Engineer: What surface does this nanobody cover on its target, a bacterial YjdM C-terminal domain-containing protein?

Target sequence: MPRDANGSPLDSGDSVTITKDLKVKGVSSTIKRGTMVKNIRLNGNDDEIEAKLPKLGTIVIKTCFVKKA

Starting nanobody: QVQLVESGGGVVQPGRSLRLSCAASGFTVSTYYTGWYRQAPGKQRELVASIFGGDGSTNYADSVKGRFTISRDNSKNTMYLQMNSLKPEDTAVYYCAKINPLDSDEYDYWGQGTQVTVSS

Backbone model:
């Protein structure tokens, strides 16, 4: 069962906020701390979640970098 | 399970072209951050080209800009790297990847690699 940075259980469809600035590999852009990410999906790995973002598409985010909204 | 299988590597003369293919299974190439890395002997693996899942915009290492083109064929769930004007310094094992875009290489998935050798 994946859990956010505070130990709260995460489920598909949840919204989370990013808890630190996250650099995007290969480019200079950053996902800023505090960014709301909606409608997450679980992928069977307890350490990560997936979400669709407008430009990036489906990305993988470590659960230790998110807080359930 | 995520699987990535590269093909198309070989030995070519400088100035020639190669096209690498990456057949993917276990995920949809068109919706994820994907790309190509390479590793030359004695060097660290480097990101060569990548493509965003959302808008399909592409990013390239400075050393390959204008010569390499990343693309994908969604009907075949396959990603490509067109390598033109090859140089000896492009010699490396090339890996396709499903890239975790954030902070860590621990969750990237790589194929087995395909050797590209550019020599006269």
């Amino acid at each position: 069962m994946p859990r956010d940075a505070n130990g709260s259980p995460l489920d598909s469809g949840d919204s989370v906020t990013i808890t630190k600035d996250l650099k995007v590999k290969g480019v200079s852009s950053t996902i800023k701390r505090g960014t709301m990410v909606k409608n997450i999906r679980l992928n069977g790995n307890d350490d990560e979640i997936e979400a669709k973002l407008p430009k990036l598409g489906t990305i993988v985010i470590k659960t230790c970098f998110v807080k359930k909204a | 399970q995520v699987q990535l299988v590269e093909s198309g590597g070989g030995v070519v003369q400088p100035g020639r072209s190669l096209r690498l293919s990456c057949a993917a299974s276990g995920f949809t190439v068109s919706t994820y951050y994907t790309g190509w890395y390479r590793q030359a002997p004695g060097k660290q693996r480097e990101l060569v080209a990548s493509i965003f899942g959302g808008d399909g915009s592409t990013n390239y290492a400075d050393s390959v800009k204008g010569r390499f083109t990343i693309s994908r064929d969604n009907s075949k769930n396959t990603m490509y790297l067109q390598m033109n004007s090859l140089k000896p310094e492009d010699t490396a094992v090339y890996y396709c990847a499903k890239i975790n875009p954030l902070d860590s290489d621990e969750y990237d998935y790589w194929g087995q690699g395909t050797q590209v050798t550019v020599s006269s």

Analyst: It covers a strand and nearby loops, where lysines mingle with hydrophobic side chains. All structures and outcomes here are model predictions, untested by experiment. Numbering runs sequentially along each chain, not by an antibody scheme, and the parent is the best design so far.

Engineer: In the binder's CDR2, Phe52 rests against target Val24, Val27, Lys55 and Leu56. Does the F52N variant bind more tightly than the parent?

Analyst: No, predicted binding is weaker. No reliable pose emerges, but a small polar amide is probably a poor substitute for a ring on that hydrophobic patch.

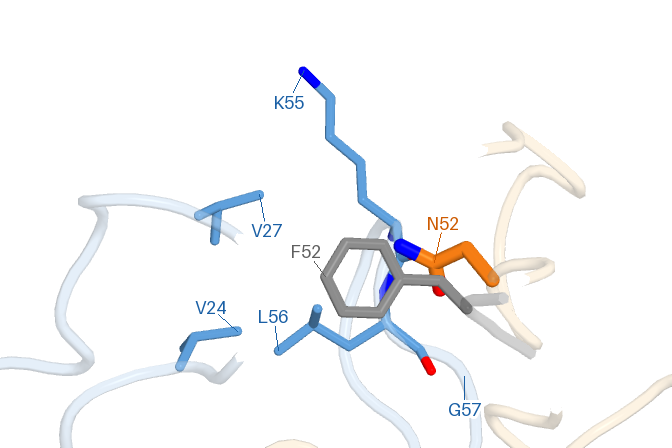
F52N, with the old side chain gray, the new one orange, and target Val24, Val27, Lys55 and Leu56 blue. Here and below, any dashes link polar atoms that lie close in one sampled model; the description keeps to bonds found in a majority of the models.

Engineer: Binder Ser57 grazes target Lys55, Asp103 grazes target Lys23 and Lys25, and Ser104's backbone hydrogen-bonds to that Lys25. Does S57E/D103S/S104Y bind less or more avidly?

Analyst: More avidly, by prediction, and it becomes the parent. Glu57 forms a salt bridge with target Lys55, and Ser103 hydrogen-bonds to target Lys23's backbone through both backbone and side chain. Tyr104 lies against target Leu22, Lys62 and Phe65, bonding to Lys62's backbone. Each could help, but this trial cannot separate them.

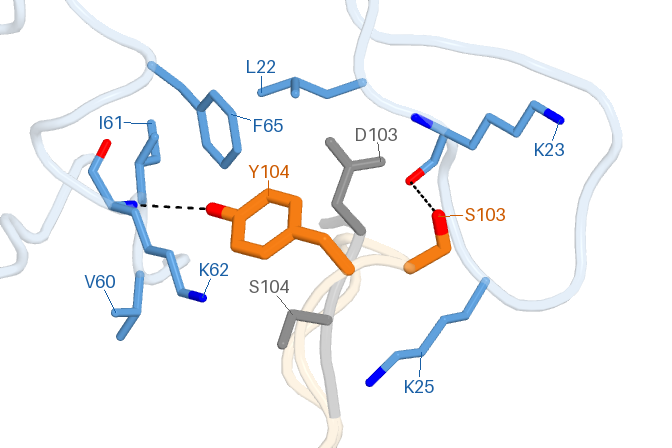
S104Y and D103S beside target Leu22, Lys23, Lys25, Lys62 and Phe65.

Engineer: In CDR1, Tyr33 leans on target Lys25 and hydrogen-bonds to its backbone. Is the Y33T variant a poorer binder?

Analyst: Yes, it is modelled as poorer. The pose shifts, with Thr33 meeting target Glu50 and Val60, while binder Thr31 loses its backbone bond to target Thr58. Threonine is probably too short to hold the lysine's loop.

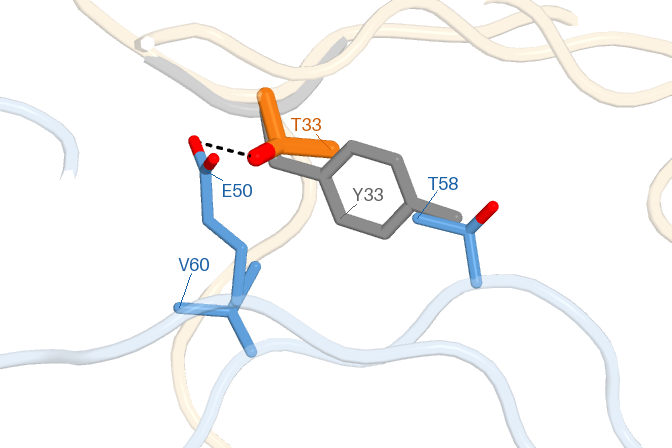
Y33T near target Glu50, Thr58 and Val60, with the parent laid onto the new pose.

Engineer: Binder Thr31 pairs backbone to backbone with target Thr58. Could T31E weaken the interaction?

Analyst: Unlikely; it is predicted to strengthen it, and the mutation is kept. Glu31 makes the same backbone bond, so contacts don't explain the gain. Negative charge may suit this lysine-rich surface.

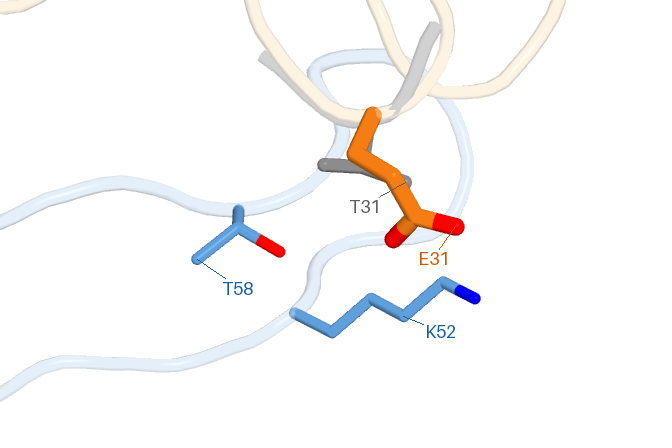
T31E beside target Lys52 and Thr58.

Engineer: In CDR3, Glu106 now only brushes target Lys62. Does E106Q give tighter binding?

Analyst: Yes, computed binding is tighter, so Gln106 joins the parent. It has no lasting target contact, which leaves the cause unclear, though more negative charge is evidently not always favored.

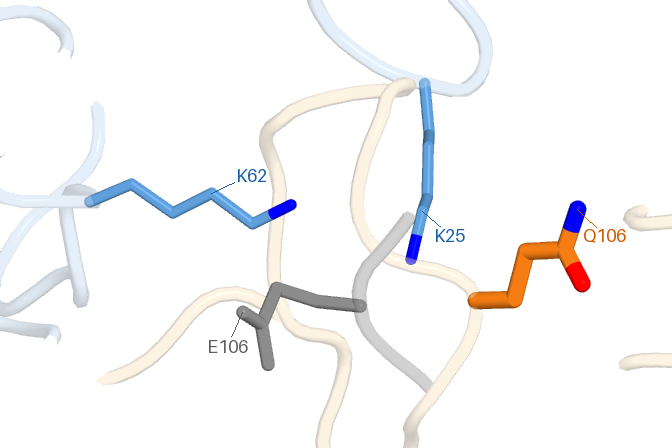
E106Q with target Lys25 and Lys62.

Engineer: Binder Tyr32 touches target Thr58. Pro101 pairs with target Lys25's backbone and touches Ile59, while binder Leu102 nestles among target Leu22, Ile31 and Ile61. Is Y32H/P101R/L102D less or more avid?

Analyst: Far less avid in the prediction, with no dependable pose. Putting charges against hydrophobic side chains is a plausible cause, although no single mutation can be blamed.

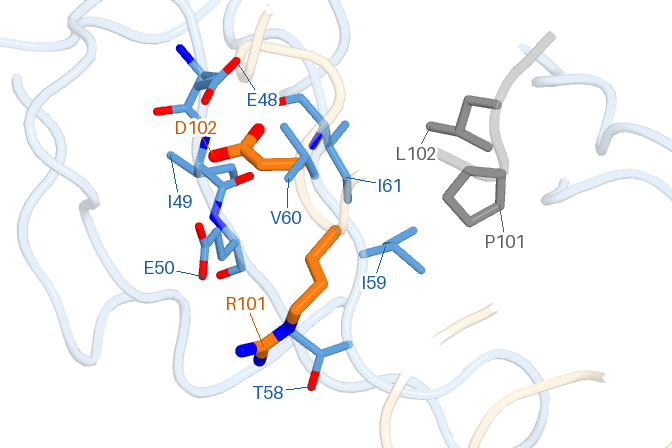
L102D and P101R laid onto the parent's pose, near target Ile59, Val60 and Ile61.

Engineer: Binder Ile99 skims target Lys25, Asn100's backbone bonds to that lysine, and Leu102 occupies its hydrophobic patch. Does I99L/N100G/L102F make a poorer binder?

Analyst: Yes, a poorer one is predicted. Leu99 makes no stable contact, Gly100 keeps the bond, and Phe102 gains target Val24 and Ile59 but loses Ile61. The ring may fit less well, or glycine may loosen the loop.

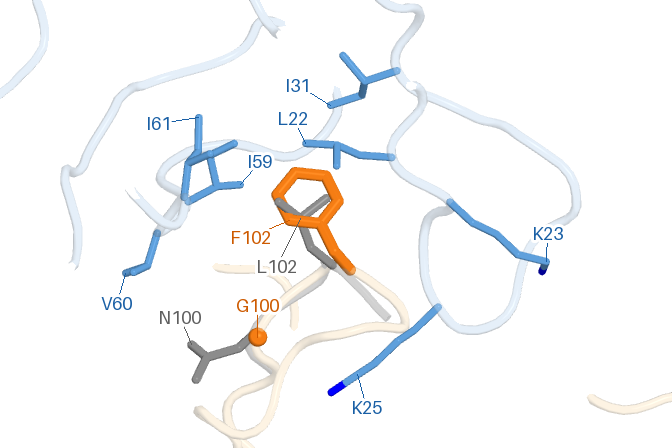
L102F and N100G among target Leu22, Lys25, Ile31, Ile59 and Ile61.

Engineer: Binder Pro101 sits on target Ile59 and pairs with the backbone of target Lys25. Could P101Y weaken the interaction?

Analyst: Yes, the model suggests it does. Tyr101 keeps both contacts and adds target Val24 and Leu56, but binder Leu102 loses target Ile31, and binder Ser103 loses a bond to target Lys23. Proline's rigidity may position its neighbors.

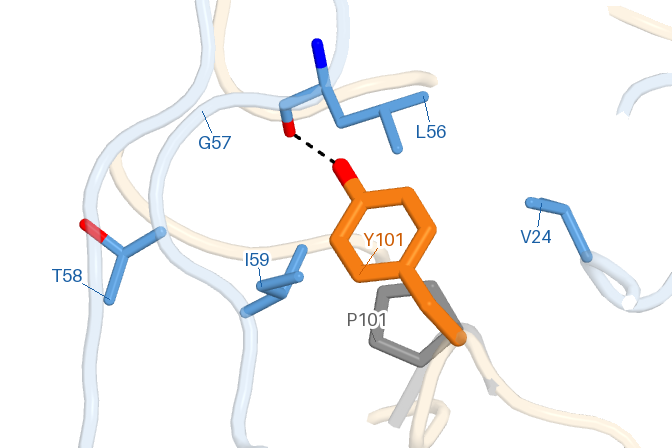
P101Y beside target Val24, Leu56 and Ile59.

Engineer: Binder Ser30 has no persistent contact, Gly53 pairs with target Leu56's backbone, and Tyr104 covers target Leu22, Lys62 and Phe65. Does S30G/G53S/Y104S bind more tightly?

Analyst: No, predicted binding is much weaker. Gly30 stays unengaged, Ser53 bonds to target Leu56's backbone, and Ser104 hardly reaches target Lys25. Binder Gly54 and Asp55 lose their backbone bonds to target Lys55, so a disturbed CDR2 may compound the missing ring.

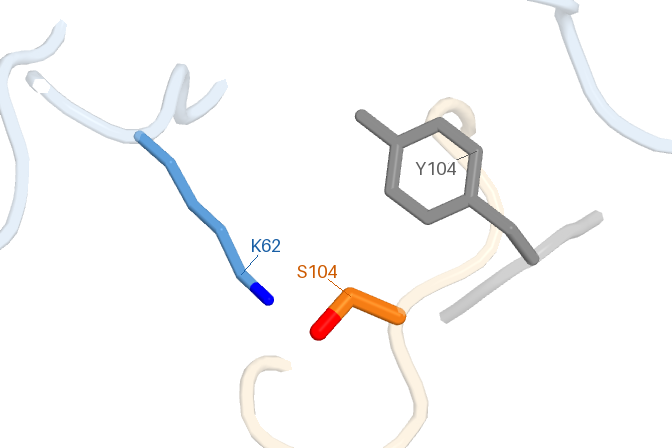
Y104S near target Lys62, with the parent laid onto the new pose.

Engineer: Binder Glu31 pairs with target Thr58, Phe52 contacts target Val27, Lys55 and Leu56, and Asp55 holds that lysine by backbone bond and salt bridge. Does E31L/F52Y/D55S bind less or more avidly?

Analyst: Much less avidly, as modelled. Leu31 keeps the backbone bond, Tyr52 bonds to target Lys25's backbone but leaves Lys55, and Ser55 still contacts target Lys55 without a salt bridge. Removing two acids near a lysine-rich surface may contribute, as may the ring's added hydroxyl.

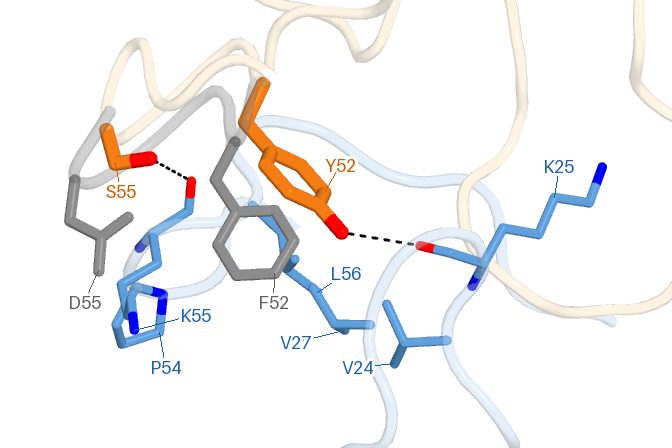
F52Y and D55S with target Lys25, Val27, Lys55 and Leu56.

Engineer: Binder Ile99 makes only glancing contact with target Lys25. Is the I99D variant a poorer binder?

Analyst: Yes, far poorer by prediction, and it cannot be placed reliably. So light a contact doesn't explain that. Isoleucine may support CDR3 from within, where a charge would be costly.

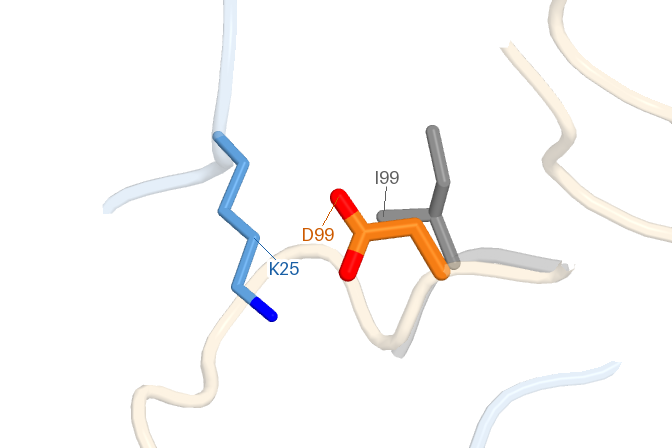
I99D laid onto the parent's pose, beside target Lys25.

Engineer: Binder Ser103 touches target Lys23, bonding to its backbone through both backbone and hydroxyl. Could S103I weaken the interaction?

Analyst: Yes, it is expected to. Ile103 keeps the backbone pairing and rests on target Lys23 and Lys25, but that apparently doesn't repay the lost hydroxyl bond.

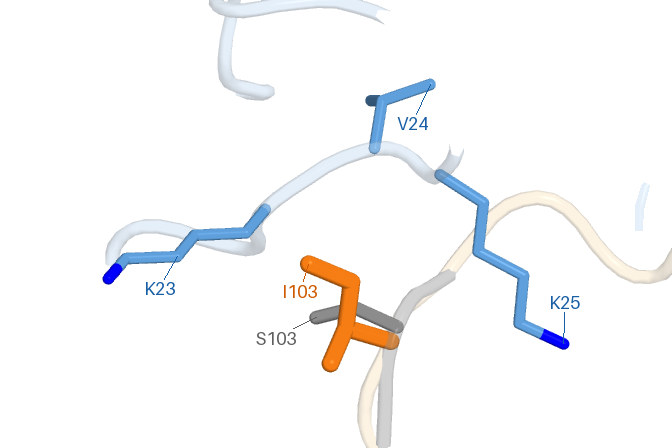
S103I beside target Lys23, Val24 and Lys25.

Engineer: Binder Tyr104 spans target Leu22, Lys62 and Phe65 and bonds to Lys62's backbone. Does Y104S alone tighten binding?

Analyst: No, computed binding is weaker. Ser104 offers only a backbone bond to target Lys25, and binder Ser103 lets go of target Lys23. This isolates the tyrosine's value, which probably lies in both covering that patch and steadying its neighbor.

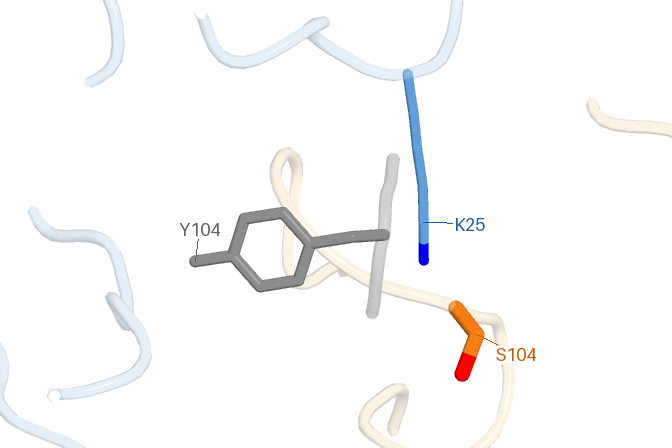
Y104S near target Lys25, with the parent laid onto the new pose.

Engineer: Binder Glu31 and Gly54 pair with the backbones of target Thr58 and Lys55 respectively, and Tyr33 holds target Lys25. Is E31D/Y33W/G54D less or more avid?

Analyst: Far less avid, the model predicts. Asp31 keeps its pairing, Trp33 trades target Lys25 for Val24, and Asp54 forms a salt bridge with target Lys52 in place of the backbone bond. Binder Phe52 and Leu102 lose target Val27 and Ile31 respectively. The new bridge seemingly cannot offset the poorer fit.

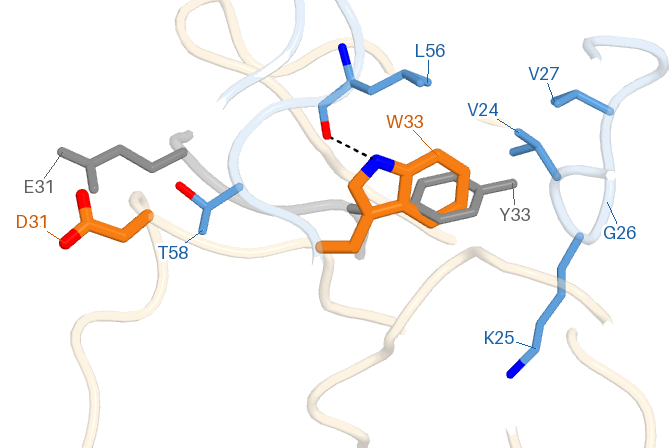
Y33W and E31D with target Val24, Lys25, Val27 and Thr58.

Engineer: Binder Gly53 and Asp105 bond through their backbones to target Leu56 and Lys25 respectively, and Tyr104 covers the patch around target Phe65. Does G53S/Y104S/D105R make a poorer binder?

Analyst: Yes, a much poorer one in the prediction. Ser53 bonds to target Lys55 and Leu56, while binder Gly54 and Asp55 lose their backbone pairing. Ser104's backbone bonds to target Lys25, which Arg105 scarcely touches. The drop exceeds that of Y104S alone, perhaps through a rearranged CDR2 or repulsion between arginine and lysine.

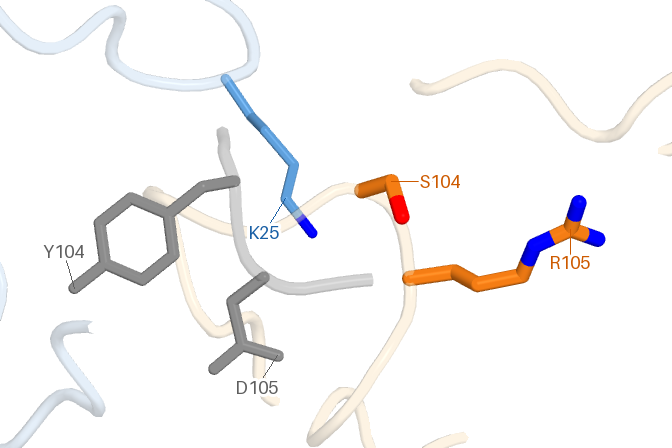
Y104S and D105R near target Lys25, with the parent laid onto the new pose.

Engineer: Binder Glu31 pairs with target Thr58, while Gly54's backbone and Glu57's charge both engage target Lys55. Could E31N/G54I/E57W weaken the interaction?

Analyst: Yes, it is predicted to weaken it greatly. With no trustworthy pose, I can only suspect the two lost acids or added bulk in the CDR2 turn.

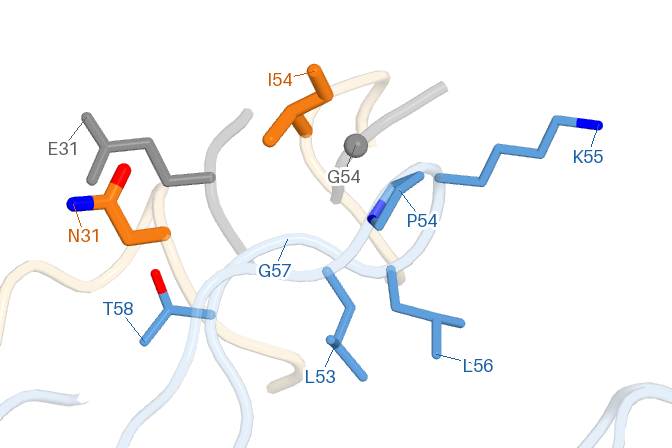
E31N and G54I laid onto the parent's pose, near target Lys55, Leu56 and Thr58.

Engineer: Which design comes out best overall?

Analyst: The one carrying T31E/S57E/D103S/S104Y/E106Q. It is predicted to bind far better than the start, with moderate confidence in the modelled interface.

Its sequence: QVQLVESGGGVVQPGRSLRLSCAASGFTVSEYYTGWYRQAPGKQRELVASIFGGDGETNYADSVKGRFTISRDNSKNTMYLQMNSLKPEDTAVYYCAKINPLSYDQYDYWGQGTQVTVSS

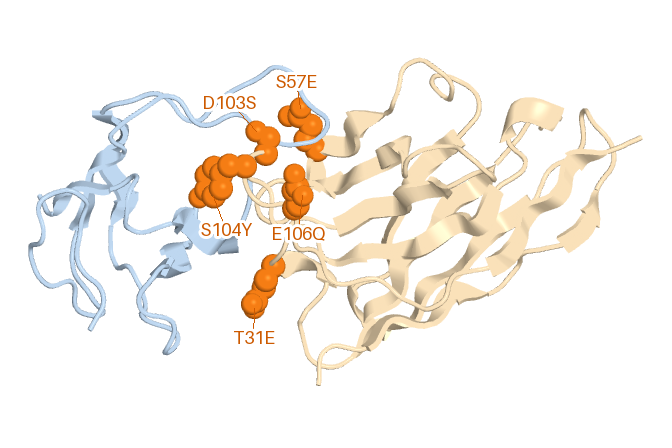
The final complex, with the target pale blue, the binder pale orange and the side chains that differ from the start as orange spheres.

Engineer: What does this target want from a binder?

Analyst: The predictions favor hydrophobic contact framed by hydrogen bonds to the target's backbone. In CDR3, that means rigid Pro101 on target Ile59, aliphatic Leu102 among target Leu22, Ile31 and Ile61, a small hydroxyl at 103 for target Lys23, and tyrosine at 104 against target Lys62 and Phe65.

In CDR1 and CDR2, they favor Tyr33 reaching target Lys25, Phe52 over target Val27 and Leu56, and probably glycines at 53 and 54. Binder Asp55 and Glu57 complement target Lys55, and binder Asp108 complements target Lys25, though no trial isolates these acids. Glutamate at binder position 31 and glutamine at 106 are preferred without any new contact to explain it.

They disfavor swapping the binder's aromatics at 33, 52 or 104 for small polar residues, putting aspartate at 99, and probably adding charge at 101 or 102. Bulkier residues at 101 and 103 also fare worse despite touching more of the target, so an added contact is best weighed against whatever it displaces.